The target is a resolvase/invertase-type recombinase catalytic domain-containing protein from Actinomycetes.

Target sequence: MKPLIYGYMRVASDAPDDELDDIEQQMRRFAEVEGFCYATTFYECQNGSQAAFNELAEELQRTESHHVVVPSMSHISAHPILLAHMVQRLELDAAAQVVELCDVR

Starting nanobody, numbered sequentially rather than by an antibody scheme: EVQLVESGGGLVQPGGSLTLSCAASGSTFGLVGMAWYRQAPGKKRELVAGILLNGNTKYMDSVKGRFTISRDNAKNSVYLQMNSLRAEDTAVYYCAAASISDDWADVYWGQGTLVTVSS

Nothing here has been measured: all structures and effects on binding are computed predictions.

The first candidate makes two mutations in the nanobody's CDR3, A98M and D102G, and outperforms the starting design in silico. Methionine lies against the same target residues as alanine, I81 and L82. Where D102 only grazes target N54, the glycine backbone hydrogen-bonds to target Q50 and N54, perhaps because glycine lets the loop turn more freely. Neither mutation can be credited alone, and both go forward in the new incumbent.

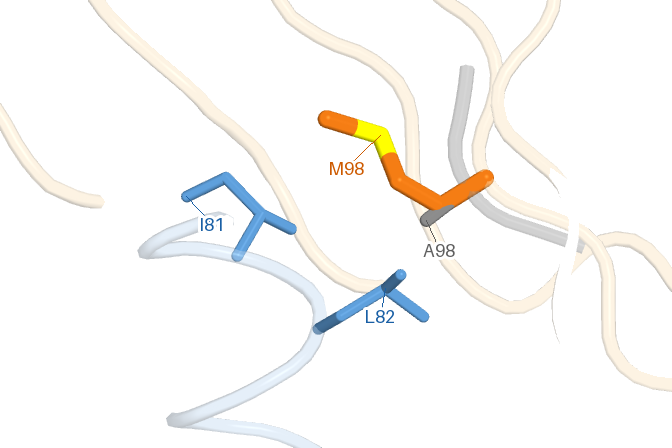
A98M beside target I81 and L82, with the old side chain gray, the new one orange and target residues blue. Here and below, any dashes link polar atoms that lie close in one sampled model; the discussion ignores those that don't recur across predictions.

K58I in CDR2, with M98A and A105L in CDR3, is predicted to bind more tightly and becomes the incumbent. Leucine keeps the backbone hydrogen bond from position 105 to target G48 and extends its packing from target L82 to G48, S49, Q50 and M86, plausibly filling space that alanine leaves empty. The restored A98 still meets target I81 and L82, while I58 has less contact with target P80 and I81 than lysine does.

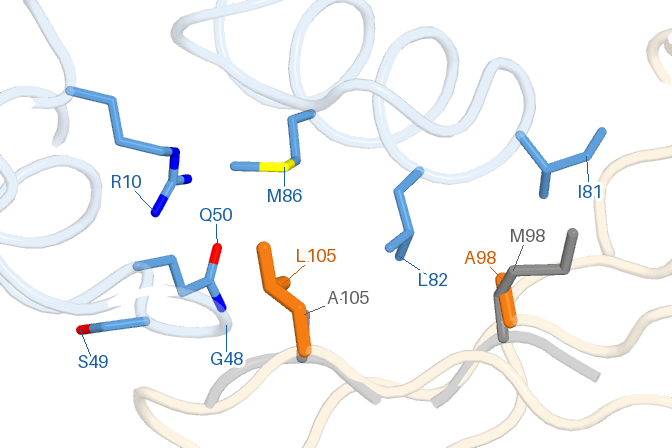
A105L and M98A with target G48, S49, Q50, I81, L82 and M86.

Combining G33A in CDR1, N56R in CDR2 and L105A in CDR3 leaves predicted binding about the same, so the incumbent stays. A33 settles against target I81, and R56 forms a salt bridge with target E91. Alanine at 105 keeps the backbone bond but packs only against target L82. The gains and losses may cancel.

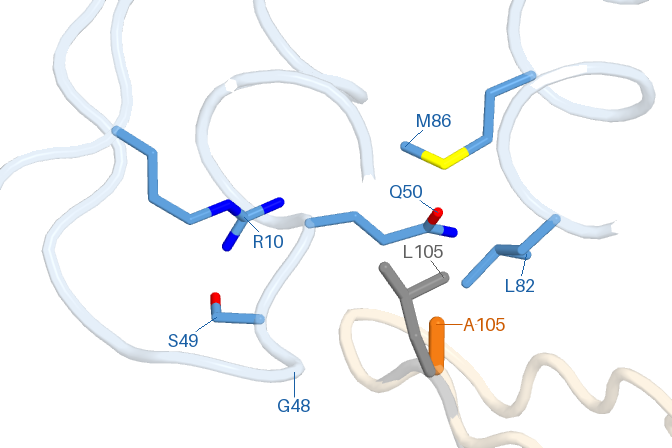
L105A with target G48, S49, Q50, L82 and M86.

The CDR3 pair D103G and L105K is computed to be strongly unfavorable. In the incumbent, D103 bonds backbone to backbone with target Q50, rests on target A51 and hydrogen-bonds to target N54. The candidate cannot be placed reliably on the target, so its contacts are unknown. Removing the aspartate side chain could be costly, as could bringing a charge toward the target's nonpolar L82 and M86.

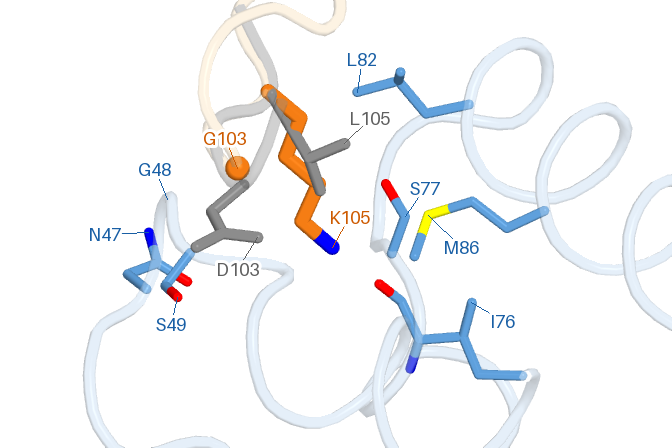
L105K and D103G with target N47, G48, S49, L82 and M86.

With L52F and N56R in CDR2 and L105A in CDR3, the nanobody is predicted to bind more weakly than the incumbent. Phenylalanine covers the same target residues as leucine: I81, A84 and H85. R56 here lies against target Q88 without bridging to E91, and A105 again gives up most of leucine's packing. That loss may go uncompensated this time, although the aromatic ring could carry its own cost.

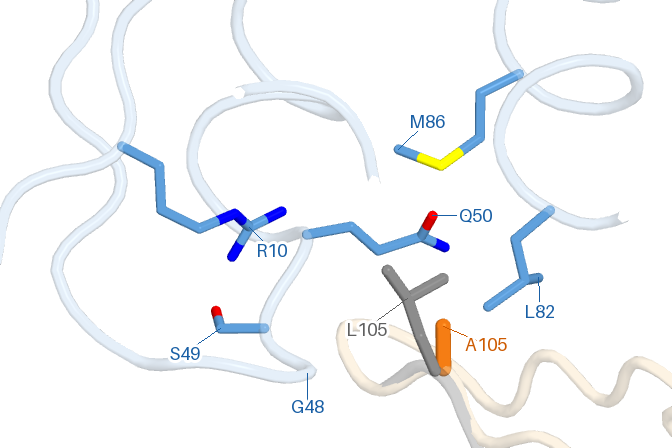
L105A beside target G48, S49, Q50, L82 and M86.

A candidate carrying V32I and G33S in CDR1 and W104Y in CDR3 underperforms by a wide margin in silico. The CDR1 contacts hardly change, with I32 on target H85 and S33 just brushing target I81. Tryptophan spreads across the target loop at Q46, G48 and S49, whereas tyrosine hydrogen-bonds to Q46 and packs only against S49. Binder G102 also loses its bond to target N54, suggesting that the broad indole ring helps seat the surrounding CDR3.

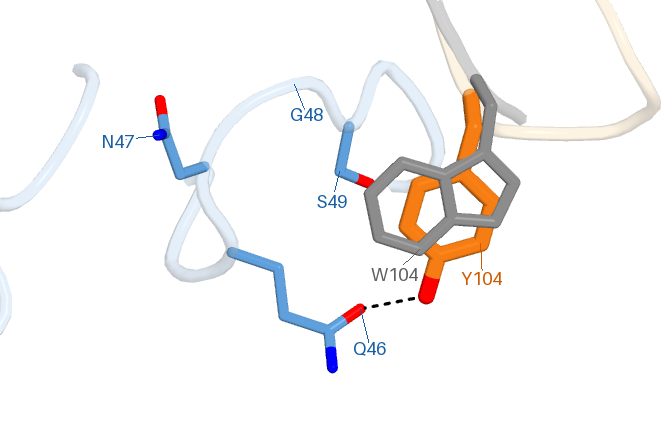
W104Y with target Q46, N47, G48 and S49.

Pairing L52F in CDR2 with I100P in CDR3 gives much weaker predicted binding. The incumbent's I100 rests against target L82 and H85, but no dependable complex emerges for comparison. Proline restricts the backbone and removes its amide hydrogen, which could distort CDR3. Its effect cannot be separated from that of L52F.

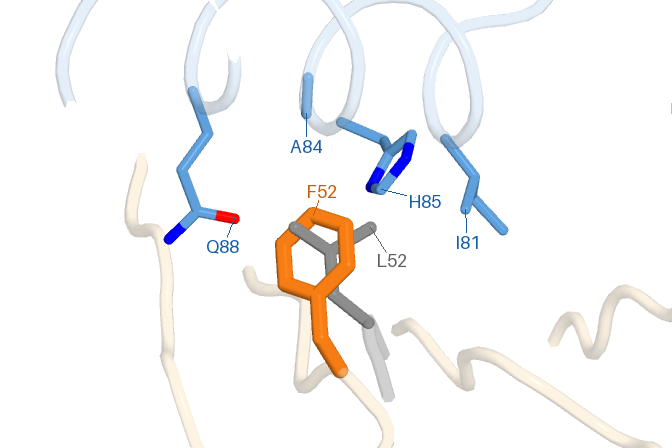
L52F with target I81, A84, H85 and Q88.

N56R in CDR2 together with I100V in CDR3 is computed to be favorable, and both mutations enter the incumbent. Asparagine at 56 scarcely reaches target Q88, while the longer, positively charged arginine forms a salt bridge with target E91. Binder L52 also gains contact with Q88. Valine gives up isoleucine's packing against target L82 and H85, only skimming Q50 and H85. The salt bridge, now alongside L105, is a plausible source of the gain, though it is not tested alone.

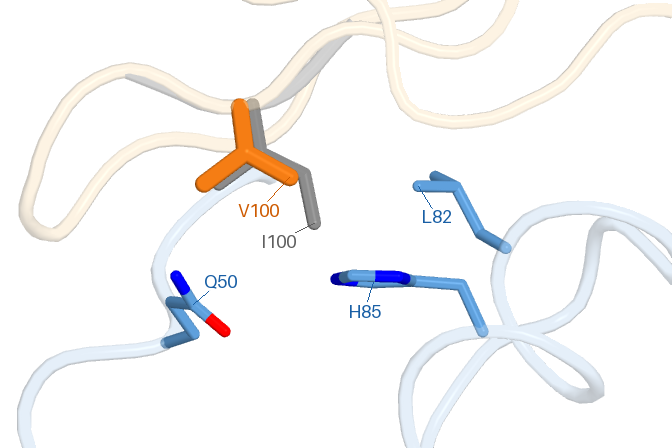
I100V with target Q50, L82 and H85.

Against this incumbent, V100H and D103E in CDR3 underperform heavily in silico. Histidine adds a hydrogen bond to target Q50. Glutamate retains the backbone bond to Q50 but loses aspartate's contacts with target A51 and N54, and neighboring binder G102 loses its bonds to target Q50 and N54. Since the charge at 103 is conserved, side-chain length may matter, or histidine may be displacing the loop.

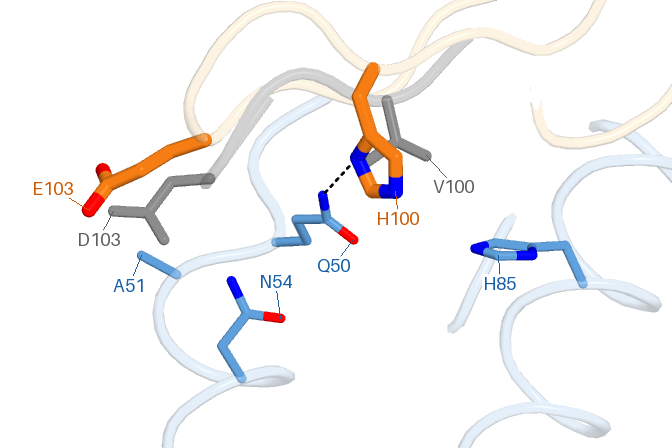
D103E and V100H with target Q50, A51, N54 and H85.

The candidate with A35V in CDR1 and D103L in CDR3 is predicted to bind far more weakly. Position 35 contacts target I81 either way. Leucine preserves the backbone bond to target Q50 and the packing against A51, but its side chain cannot hydrogen-bond, and target N54 loses its bonds to both binder 102 and 103. The same loss accompanies D103E, which points to this polar network as important.

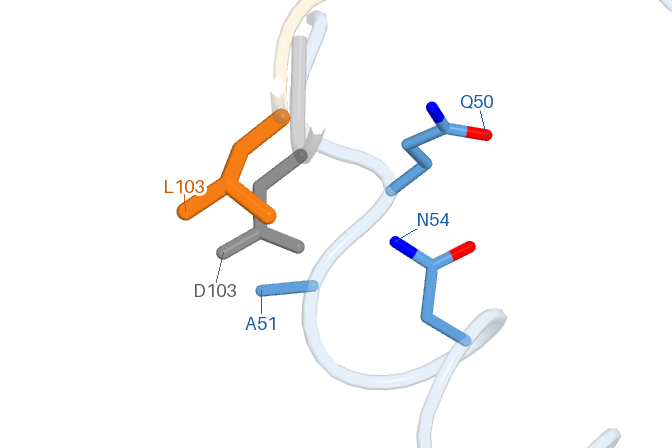
D103L with target Q50, A51 and N54.

Introducing V100W and L105Y into CDR3 is computed to be highly unfavorable. Tryptophan reaches much more of the target than valine, touching Q50, F53, H85, M86 and R89. Tyrosine keeps the backbone bond to target G48 and adds one to Q50, but loses leucine's contact with M86. Elsewhere, binder L52 and A98 lose contact with target Q88 and I81, respectively. These contacts do not readily explain so large a drop; the bulky rings may crowd the interface.

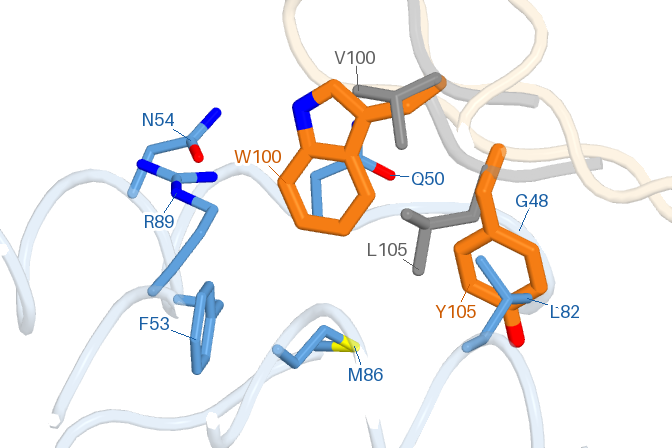
L105Y and V100W with target G48, Q50, F53, L82, M86 and R89.

M34L, N54Y and D103L, one in each of the nanobody's CDRs, greatly weaken predicted binding. In the incumbent, M34 is at the fringe of target I81, and binder N54 hydrogen-bonds to target Q88. The candidate has no trustworthy binding arrangement to inspect. D103L is a reasonable suspect given its earlier showing, but the other mutations may contribute.

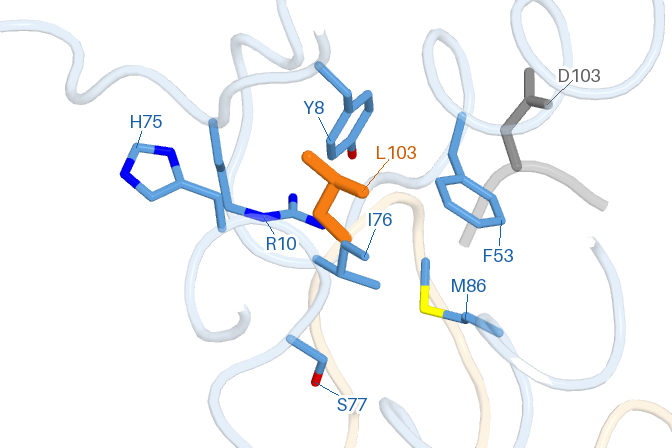
D103L, with the variant laid onto the earlier design's pose, near target Y8, R10, F53, I76 and M86.

Three CDR3 mutations, G102R, L105K and V107W, together underperform severely in silico. They replace the glycine that bonds to target Q50 and N54, the leucine against target L82 and M86, and the valine against target H79 and L82. The modelled complex is too uncertain to show new contacts. Reduced flexibility, added positive charge and extra bulk are all possible causes.

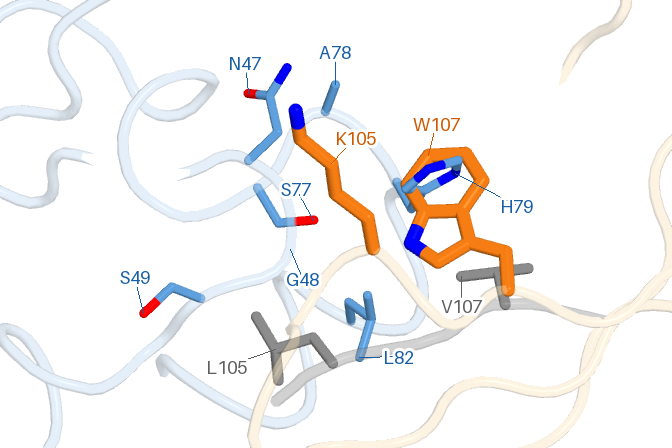
L105K and V107W, with the variant laid onto the earlier design's pose, near target G48, S49, H79 and L82.

A candidate combining V32Q in CDR1 with I51Y and N54H in CDR2 is predicted to bind much more weakly. Q32 stays against target H85, Y51 has no consistent target contact, and H54 trades the hydrogen bond to target Q88 for packing against L92. Binder L52 also comes away from target I81 and H85. A shift of CDR2 along the target helix may therefore be responsible.

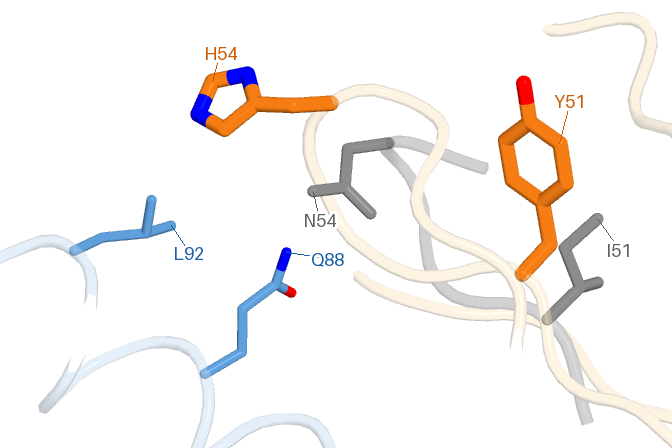
N54H and I51Y with target Q88 and L92.

V32H in CDR1, with D103H and L105Y in CDR3, is computed to be very unfavorable. The mutations replace the valine against target H85, the aspartate bonded to target N54 and the leucine reaching target M86. Without a credible docked structure the cause remains open, although the result agrees with earlier candidates that replace D103 or put a ring at 105.

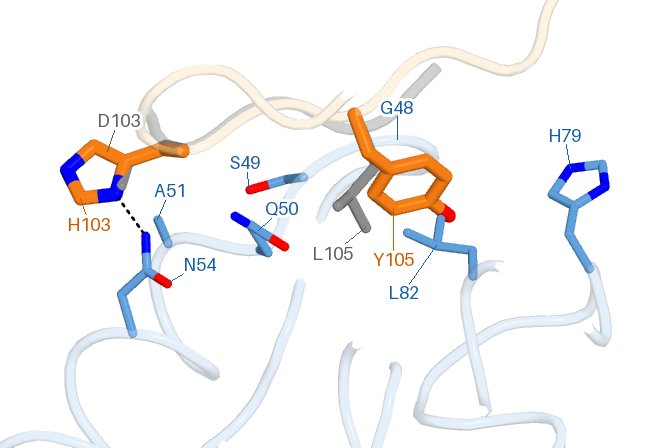
L105Y and D103H with target G48, S49, Q50, A51, N54 and L82.

M34Y in CDR1 and N54V in CDR2 are computed to be roughly neutral, and the incumbent is kept. Tyrosine, like methionine, makes only glancing contact with target I81. Valine loses the hydrogen bond to target Q88 and hardly meets that residue. This bond thus appears dispensable, unless M34Y offsets its loss.

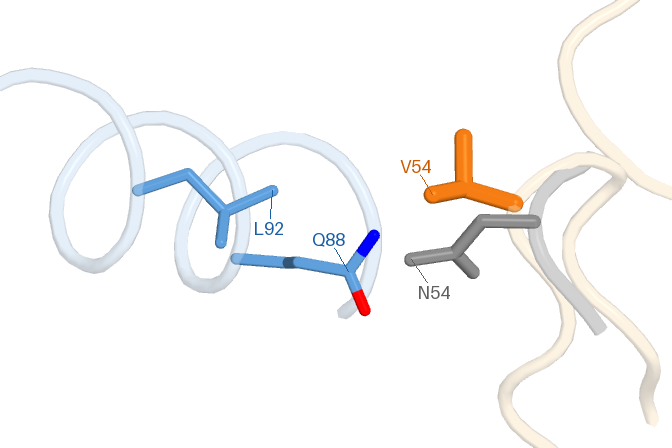
Binder N54V with target Q88 and L92.

The best design overall is the eighth candidate, which carries N56R, K58I, I100V, D102G and A105L relative to the start. It is predicted to bind far more tightly than the starting nanobody, with a confidently modelled interface.

Final sequence: EVQLVESGGGLVQPGGSLTLSCAASGSTFGLVGMAWYRQAPGKKRELVAGILLNGRTIYMDSVKGRFTISRDNAKNSVYLQMNSLRAEDTAVYYCAAASVSGDWLDVYWGQGTLVTVSS

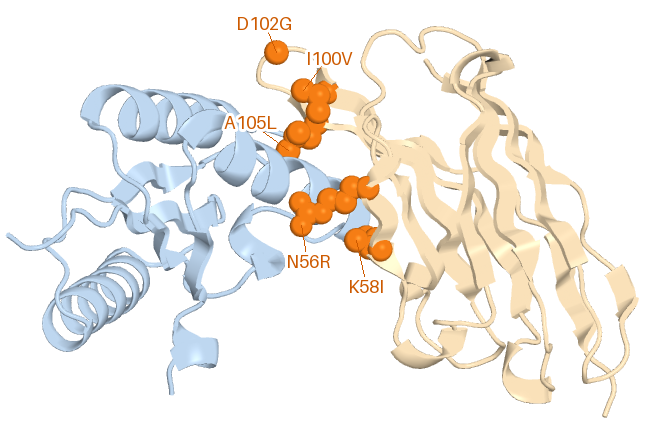
The whole final complex, with the target pale blue, the binder pale orange and side chains that differ from the start as orange spheres.

The predictions favor a binder whose CDR3 follows the target from the loop at Q46 into the helix bearing N54. Binder positions 102 to 105 carry this part of the interface: glycine at 102 for backbone hydrogen bonds, aspartate at 103 to engage target Q50 and N54, tryptophan at 104 to cover the loop, and leucine at 105 to bond with target G48 while reaching L82 and M86. Every candidate that replaces D103 is predicted to bind far more weakly, though each carries other mutations too.

Along the target's helical stretch from P80 to E91, the favored design offers mostly nonpolar side chains. Binder Y37 and L47 meet target P80, binder A35 and A98 meet target I81, and binder V107 meets target H79 and L82. Binder V32 and L52 cover target H85, and arginine at 56 supplies a charged partner for target E91. Binder positions 34 and 54 appear to allow some variation, and a modest aliphatic residue suits 100.

The predictions argue against disturbing the hydrogen bonds to target N54, against proline or aromatic rings at binder 100, and against lysine or tyrosine at 105. These preferences are inferred from combined mutations, but together they favor side chains that preserve the fit of CDR3 over larger ones that simply touch more of the target.